# A helical minibinder on a Kitasatospora cupin

The target is a cupin domain-containing protein from Kitasatospora.

Target sequence: MNEATKAQYLDGEVMPSGMVVEEVAGGPGTPLAGWPFEASRFTVPPGATSELDRHRVSEVWMVRAGTGTVRSEDRSIELAAGDCVYFPSFVPHQVTNSGDGPLEVFSLWWSGEER

Starting design: EDFLEFFRKGGRFRLNGREYDVREFPTIFELKEELQKAIRSGDPERIIEAAKKLMYALIYHLEN

Predicted complex (target, then binder):
């Protein structure tokens, strides 16, 4: 008999900034199988700034733990645990962790053409 | 607050001044369907709300 399927984080990838990205498994037998969304958790170490990103996919971040300052073009947004920010397609984004502990963020993204 | 409180409280969180409990949510599939509807609407506030509910449910499932 097969056991009930549960979501899992894959092994983390360390980026040049020191940010660690752990994608959520989306293959057959997972809750995300066949979904139009992908998910990840990323962790920004204290004092680090994530890579500047700009891409076709739309993305929502929710802070899981810690704090951070998001910069997008000429705007700055302070985030703390439970706060969310939405980046439509091609909106640039980057986050700096000025805190003492890790900044952990849960992310969902999709190919979102709004029109 | 942080997710230690979320798990300590059994999956409760606050969104737009309302308190929710992930264990009372529709299935993760239904939450995904609601996010798809929000995306089609093009309304950023609706997208954020649906995404947040789905993300809390996923985090609970992944880490509890």
């Amino acid at each position: 008999m097969n056991e009930a399927t549960k979501a899992q984080y894959l092994d983390g990838e360390v980026m040049p900034s020191g940010m660690v990205v752990e994608e959520v498994a989306g293959g057959p037998g997972t809750p995300l199988a066949g979904w139009p969304f992908e998910a990840s958790r990323f962790t920004v170490p204290p004092g680090a700034t994530s890579e500047l990103d700009r891409h076709r996919v739309s993305e929502v971040w929710m802070v899981r733990a810690g704090t951070g300052t998001v910069r997008s073009e000429d705007r700055s947004i302070e985030l703390a645990a439970g706060d969310c920010v939405y980046f439509p397609s091609f909106v640039p984004h980057q986050v700096t962790n000025s805190g003492d502990g890790p900044l952990e963020v849960f992310s969902l993204w999709w190919s979102g053409e709004e029109r | 607050e942080d997710f230690l409180e979320f798990f300590r409280k059994g999956g409760r969180f606050r969104l737009n001044g309302r308190e929710y409990d992930v264990r009372e949510f529709p299935t993760i599939f239904e939450l995904k369907e609601e996010l798809q509807k929000a995306i089609r609407s093009g309304d950023p506030e609706r997208i954020i709300e649906a995404a947040k509910k789905l993300m809390y449910a996923l985090i609970y499932h992944l880490e509890n």

The 64-residue binder lays helix 3 across the target's strands, over V60, M62, Y86, F106 and L108. Helix 2 rests against the target loop carrying W35, P36 and F37, and both binder ends lie near target R64. All structures and binding effects here are computed predictions, not laboratory measurements.

## The ends and middle of helix 3

Trial 1 makes the swaps F7→M, L62→V and E63→L. F7 grazes target R64, L62 nestles among target A7, Q8, Y9, V24 and F106, and E63 bonds to target Y9, R41 and R64. The set is predicted to weaken binding sharply, and no reliable pose emerges. Shortening L62 and removing E63's charge may both loosen the helix end.

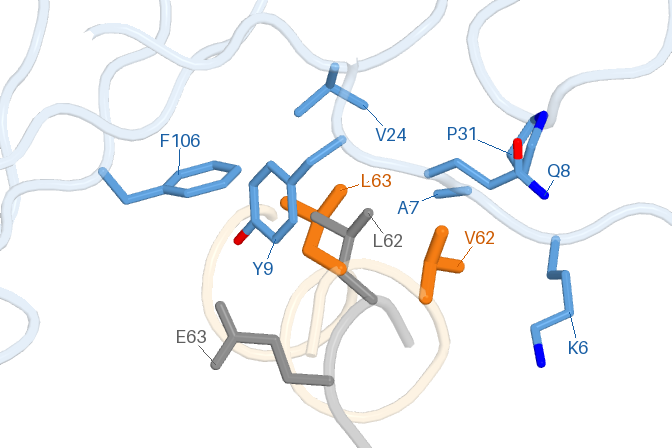
L62→V and E63→L overlaid on the starting pose near target Y9, V24 and F106, with old side chains gray, new ones orange and target residues blue. Each close-up shows one of several predicted models, with close polar atoms joined by dashes; only those that persist from model to model count as bonds in the text.

Trial 2 tests G42→Y, I48→K and H61→Y. G42 has no stable contact, I48 lies on target Y86, and H61 brushes target K6 and A7. In this variant, the modelled association is far weaker than in the current lead, with placement uncertain. Lysine may suit the aromatic ring less well than isoleucine, though either tyrosine could contribute.

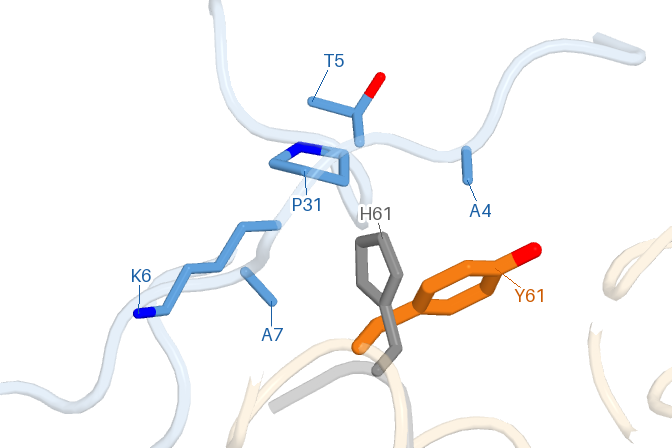
H61→Y beside target K6, A7 and P31.

Trial 3 combines F3→Y, L54→I and M55→Q. F3 touches target M62 and R64, L54 meets target W35, and M55 covers target V60, M62, F106 and L108. The swaps make predicted binding much weaker, leaving no trustworthy pose. A polar amide in that hydrophobic patch is a plausible cause.

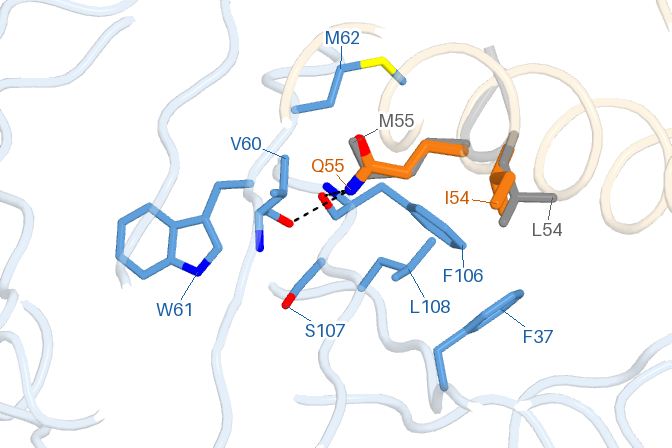
M55→Q and L54→I near target V60, M62, F106 and L108.

Trial 4 introduces D2→W, K32→L and L62→F. D2 has no regular partner, K32 lies along target W35 and F37, and L62 fills its pocket by target Y9. Together they greatly weaken predicted binding, and the pose is unresolved. Both valine and phenylalanine at 62 accompany losses, suggesting that leucine's shape matters, but neither is tested alone.

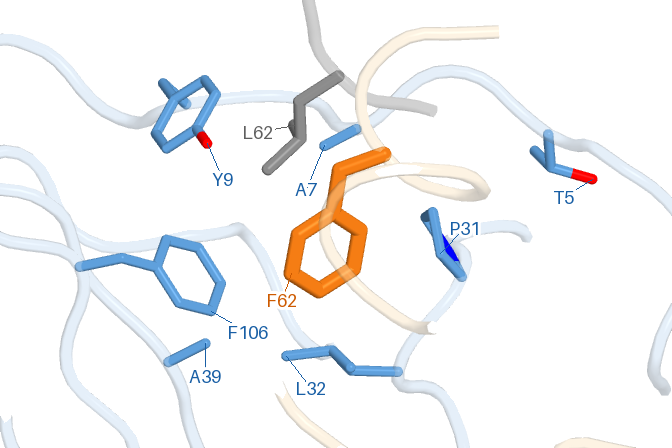
L62→F near target A7, Y9 and F106.

## Around target F37 and F106

Trial 5 tests L35→M, I39→V and L58→R. L35 contacts target F37, I39 contacts target F37 and W110, and L58 sits on target F106. The variant's computed hold is far weaker than the current lead's, with no dependable pose. Arginine would bring a charge into nonpolar surroundings, where burial is costly.

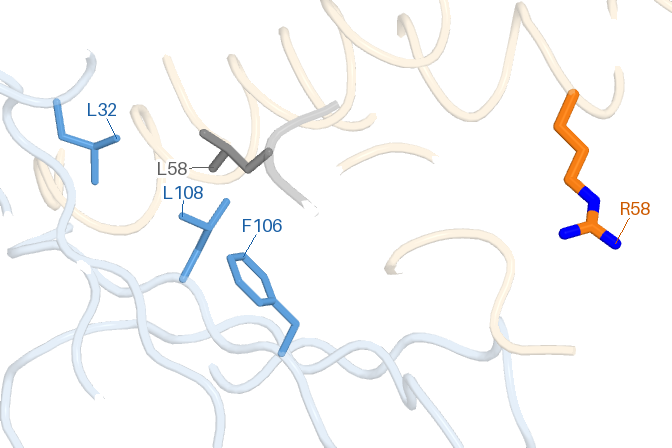
L58→R overlaid on the starting pose beside target L32, F106 and L108.

Trial 6 joins F3→Y, L35→I and L58→R, changing residues that touch target M62 and R64, F37, and F106, respectively. This makes predicted binding much weaker, again without a settled pose. The recurring arginine is a suspect, but F3→Y also recurs.

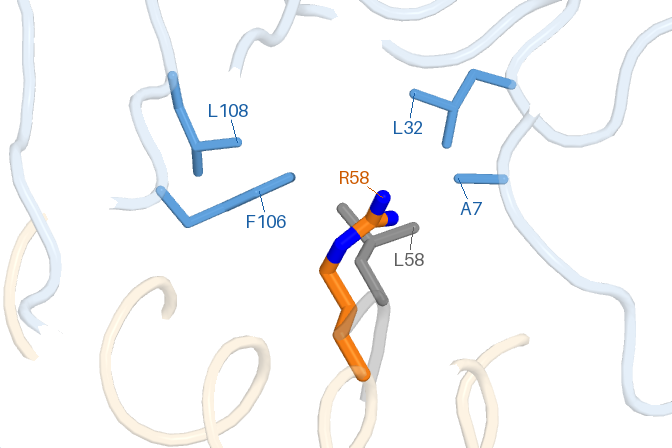
L58→R near target A7, L32, F106 and L108.

Trial 7 makes I47→R, A51→F and L58→R. I47 rests on target Y86 and W110, A51 on target V60, and L58 on target F106. These are predicted to weaken binding severely, and placement is uncertain. L58→R fares badly with different companions, although here another charge and a bulky ring in alanine's space could suffice.

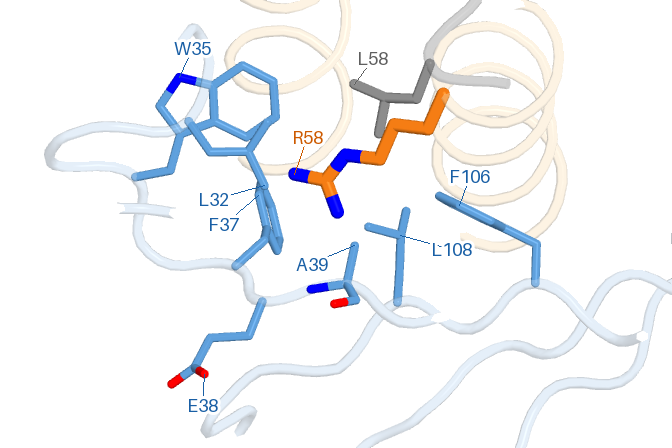
L58→R overlaid on the starting pose near target W35, F37 and F106.

## The rim at target R64 and P36

Trial 8 tries E1→Q, F7→I and E63→D. E1 makes no lasting contact, F7 skims target R64, and E63 reaches target Y9, R41 and R64. In this variant, predicted binding is about as strong as in the current lead. Q1 and I7 stay clear of the target, and the shorter D63 keeps only the salt bridge to target R64, so the other links appear dispensable.

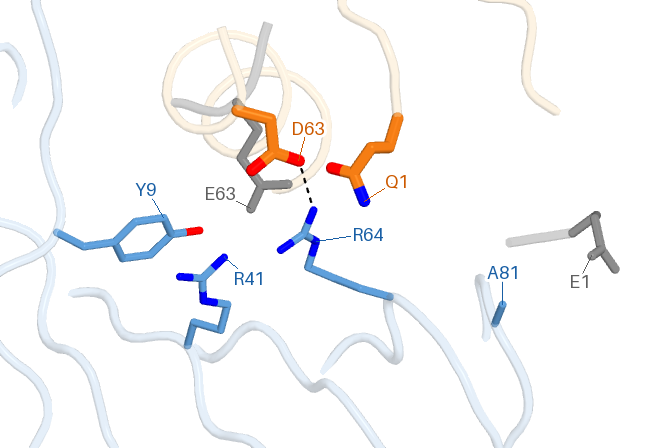
E63→D and E1→Q with target Y9, R41, R64 and A81.

Trial 9 combines F3→E, L35→M and Q36→D. F3 meets target M62 and R64, L35 meets target F37, and Q36 leans on target P36 and F37. The swaps make predicted binding essentially no different. E3 disengages and D36 hardly touches the loop, while M35 keeps target F37 and adds W110, possibly compensating.

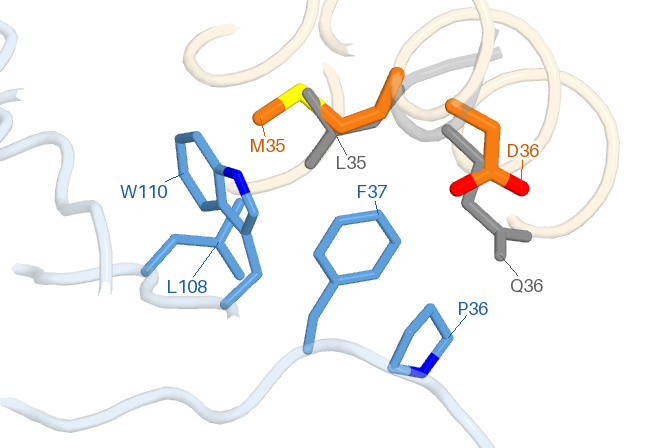
L35→M and Q36→D near target P36, F37 and W110.

Trial 10 tests E24→K, Q36→E and I59→M. E24 is away from the interface, Q36 contacts target P36 and F37, and I59 contacts target R64 and F106. The set has little effect on predicted binding. K24 remains free, E36 and M59 preserve the old contacts, and M59 adds target M62. Similar packing probably explains the similar result.

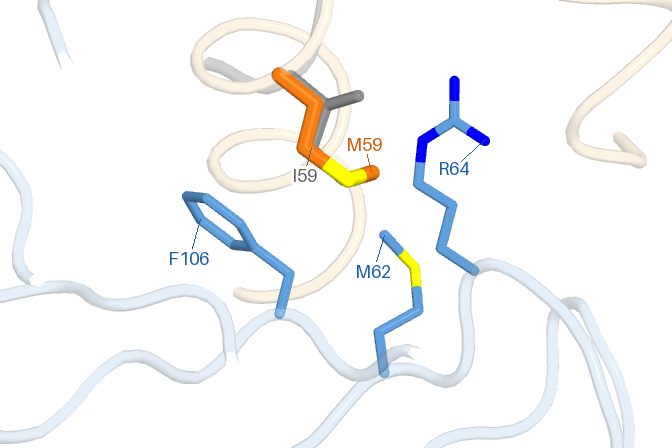
I59→M beside target M62, R64 and F106.

Trial 11 introduces F6→P, I28→L and Q36→I. F6 has no stable partner, I28 touches target W35, and Q36 touches target P36 and F37. The variant's modelled hold is stronger than the current lead's, and all three swaps carry forward. P6 makes no contact, L28 keeps target W35, and I36 rests on target P36. Binder D2 gains a salt bridge to target R64 and F3 reaches target A81 and G82, while E63 releases target Y9 and R41. Proline may help by repositioning the binder's N-terminus.

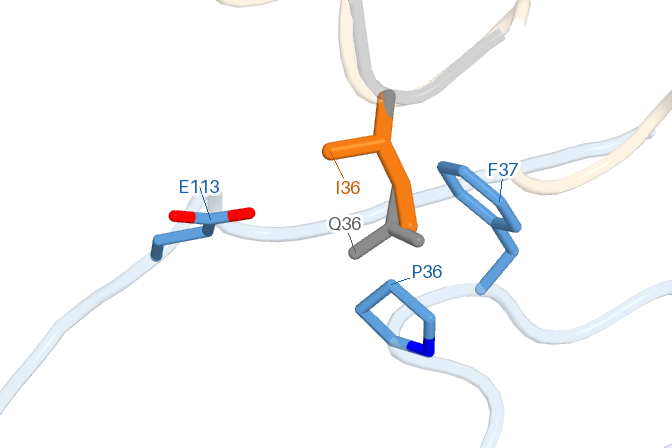
Q36→I near target P36, F37 and E113.

## Target M62 and the surrounding contacts

Trial 12 makes L4→F, Y56→S and E63→L. In the current lead, L4 lies against target R64, Y56 covers target M62, and E63 pairs with target R64. The swaps make predicted binding much weaker. F4 loses contact, S56 scarcely reaches target M62, and L63 meets target F106 instead. With D2's salt bridge also gone, the likely cost is lost support around target M62 and R64.

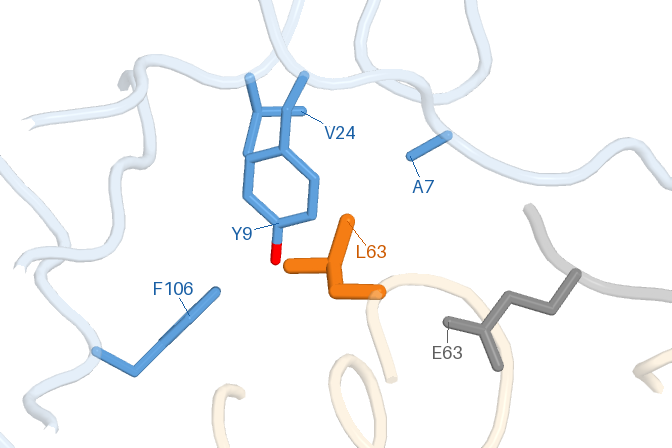
E63→L, with the earlier binder overlaid on the new pose, near target Y9, V24 and F106.

Trial 13 tests F3→Y, A51→S and L58→A. F3 spans target M62, R64, A81 and G82, A51 faces target V60, and L58 touches target W35 and F106. The set is predicted to weaken binding greatly, with no reliable pose. Alanine, like arginine at 58, may fail to replace leucine's nonpolar packing.

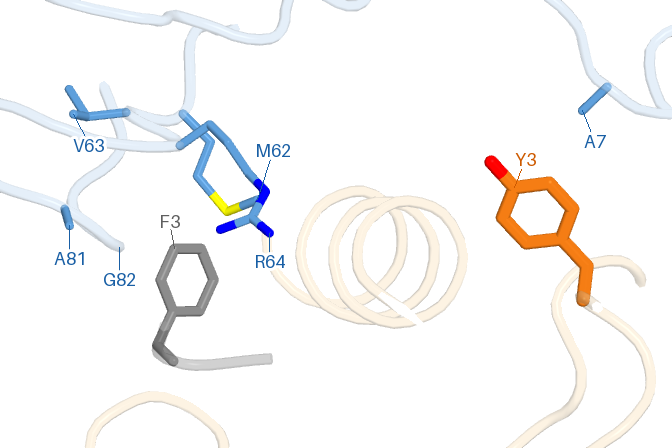
F3→Y overlaid on the earlier pose near target M62, R64, A81 and G82.

Trial 14 combines F7→Y, L15→F and P26→E, none at a position in steady contact with the target. Here the predicted association is stronger than in the current lead, and these swaps are kept. The new residues also stay off the target, while binder M55 regains target V60. The contacts explain little, and an effect on the binder's own fold is possible.

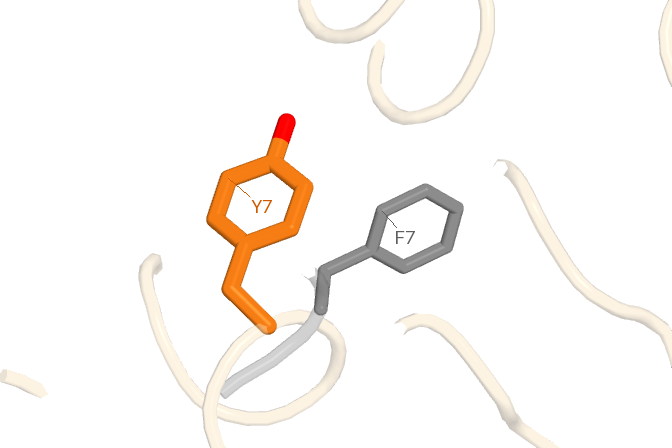
F7→Y, with no target residue near enough to draw.

Trial 15 tries F3→Y, K52→Y and N64→G. F3 sits between target M62, R64, A81 and G82. K52 touches target M62 and C84 and hydrogen-bonds to the target's G82 backbone, while N64 grazes target K6. This makes predicted binding far weaker. Y52 preserves lysine's contacts, G64 has none, and Y3 keeps only target A81 and G82. Every variant with F3→Y does poorly, yet F3→E was tolerated earlier, so lost packing alone is an incomplete explanation.

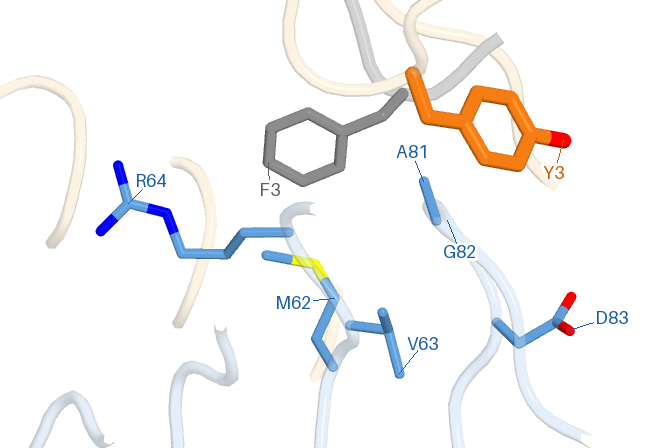
F3→Y near target M62, R64, A81 and G82.

Trial 16 introduces F3→I, L35→D and I36→L. F3 occupies the same site by target M62, L35 touches target F37, and I36 touches target P36 and F37. The swaps greatly weaken predicted binding. I3 loses target M62, L36 keeps only target P36, and D35 disengages, while binder K32 leaves target W35 and F37. An acid beside that aromatic loop probably disturbs helix 2's seating.

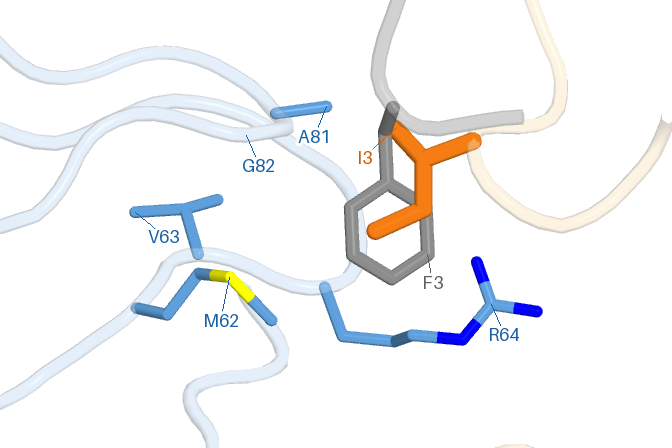
F3→I beside target M62, R64, A81 and G82.

Trial 17 tests L28→Q, L35→F and E63→Y. L28 rests on target W35, L35 on target F37, and E63 pairs with target R64, close to the like-charged target E104. The variant's computed hold is far weaker than the current lead's. Q28 only brushes target W35, F35 extends to target L108 and W110, and Y63 trades the salt bridge for target R41 and F106. Binder I39, L58 and I59 each lose packing, suggesting that the larger rings displace the helices.

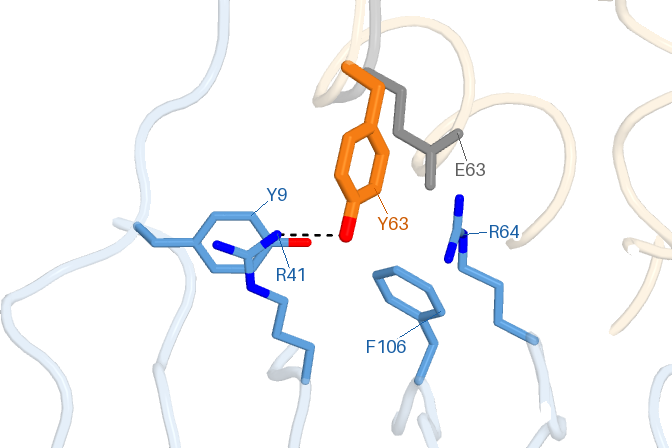
E63→Y among target Y9, R41, R64 and F106.

Trial 18 makes F25→I, K53→Y and Y56→F. F25 grazes target T5 and P31, K53 has no stable contact, and Y56 covers target M62. The swaps make predicted binding stronger and are carried forward. I25 and Y53 stay off the target, and F56 retains target M62. Dropping the hydroxyl may suit that nonpolar neighbour, though no swap is isolated.

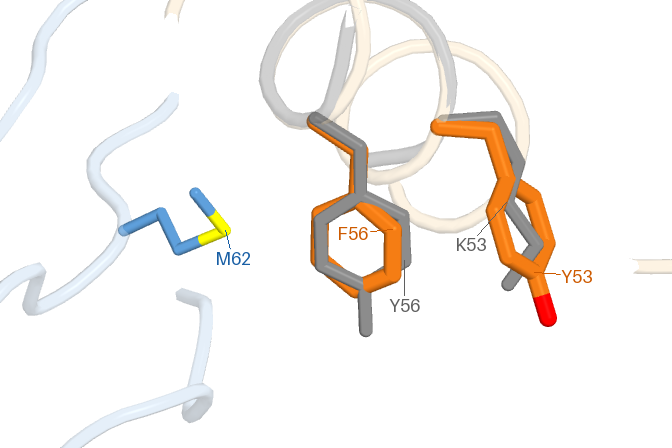
Y56→F and K53→Y with target M62.

## What the target wants

The best design combines the swaps of trials 11, 14 and 18. Its modelled interface is confident, and its predicted binding is far stronger than the start's.

Final design: EDFLEPYRKGGRFRFNGREYDVREIETLFELKEELIKAIRSGDPERIIEAAKYLMFALIYHLEN

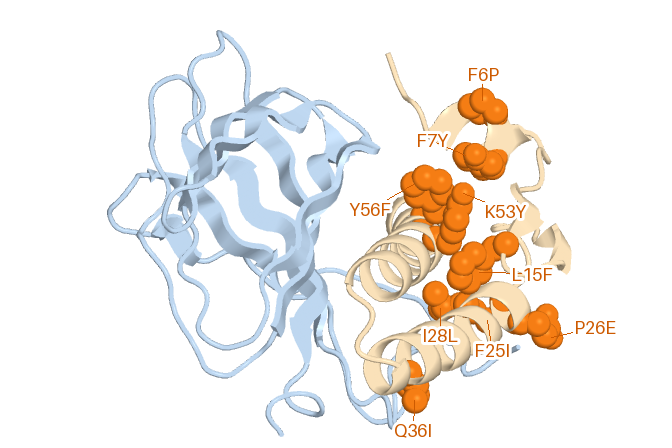
The final complex, with the target pale blue, the binder pale orange and side chains changed from the start as orange spheres.

The predictions favor a nonpolar helix 3 face: I47 and I48 on target Y86, a small A51 on target V60, M55 across the central strands, and an aromatic residue at 56 on target M62. Binder L58, I59 and L62 surround target F106. On helix 2, they favor aliphatic side chains at 28, 35 and 39, along with K32's long chain, against target W35, F37 and W110. Position 36 is more tolerant. At the rim, they favor F3 and acids at 2 and 63 beside target R64.

They disfavor charged or polar residues at 35, 47, 48, 55 and 58, extra bulk at 51, a reshaped L62, tyrosine at 3, and loss of the acid at 63. Because the swaps come in groups, each of these preferences remains an inference.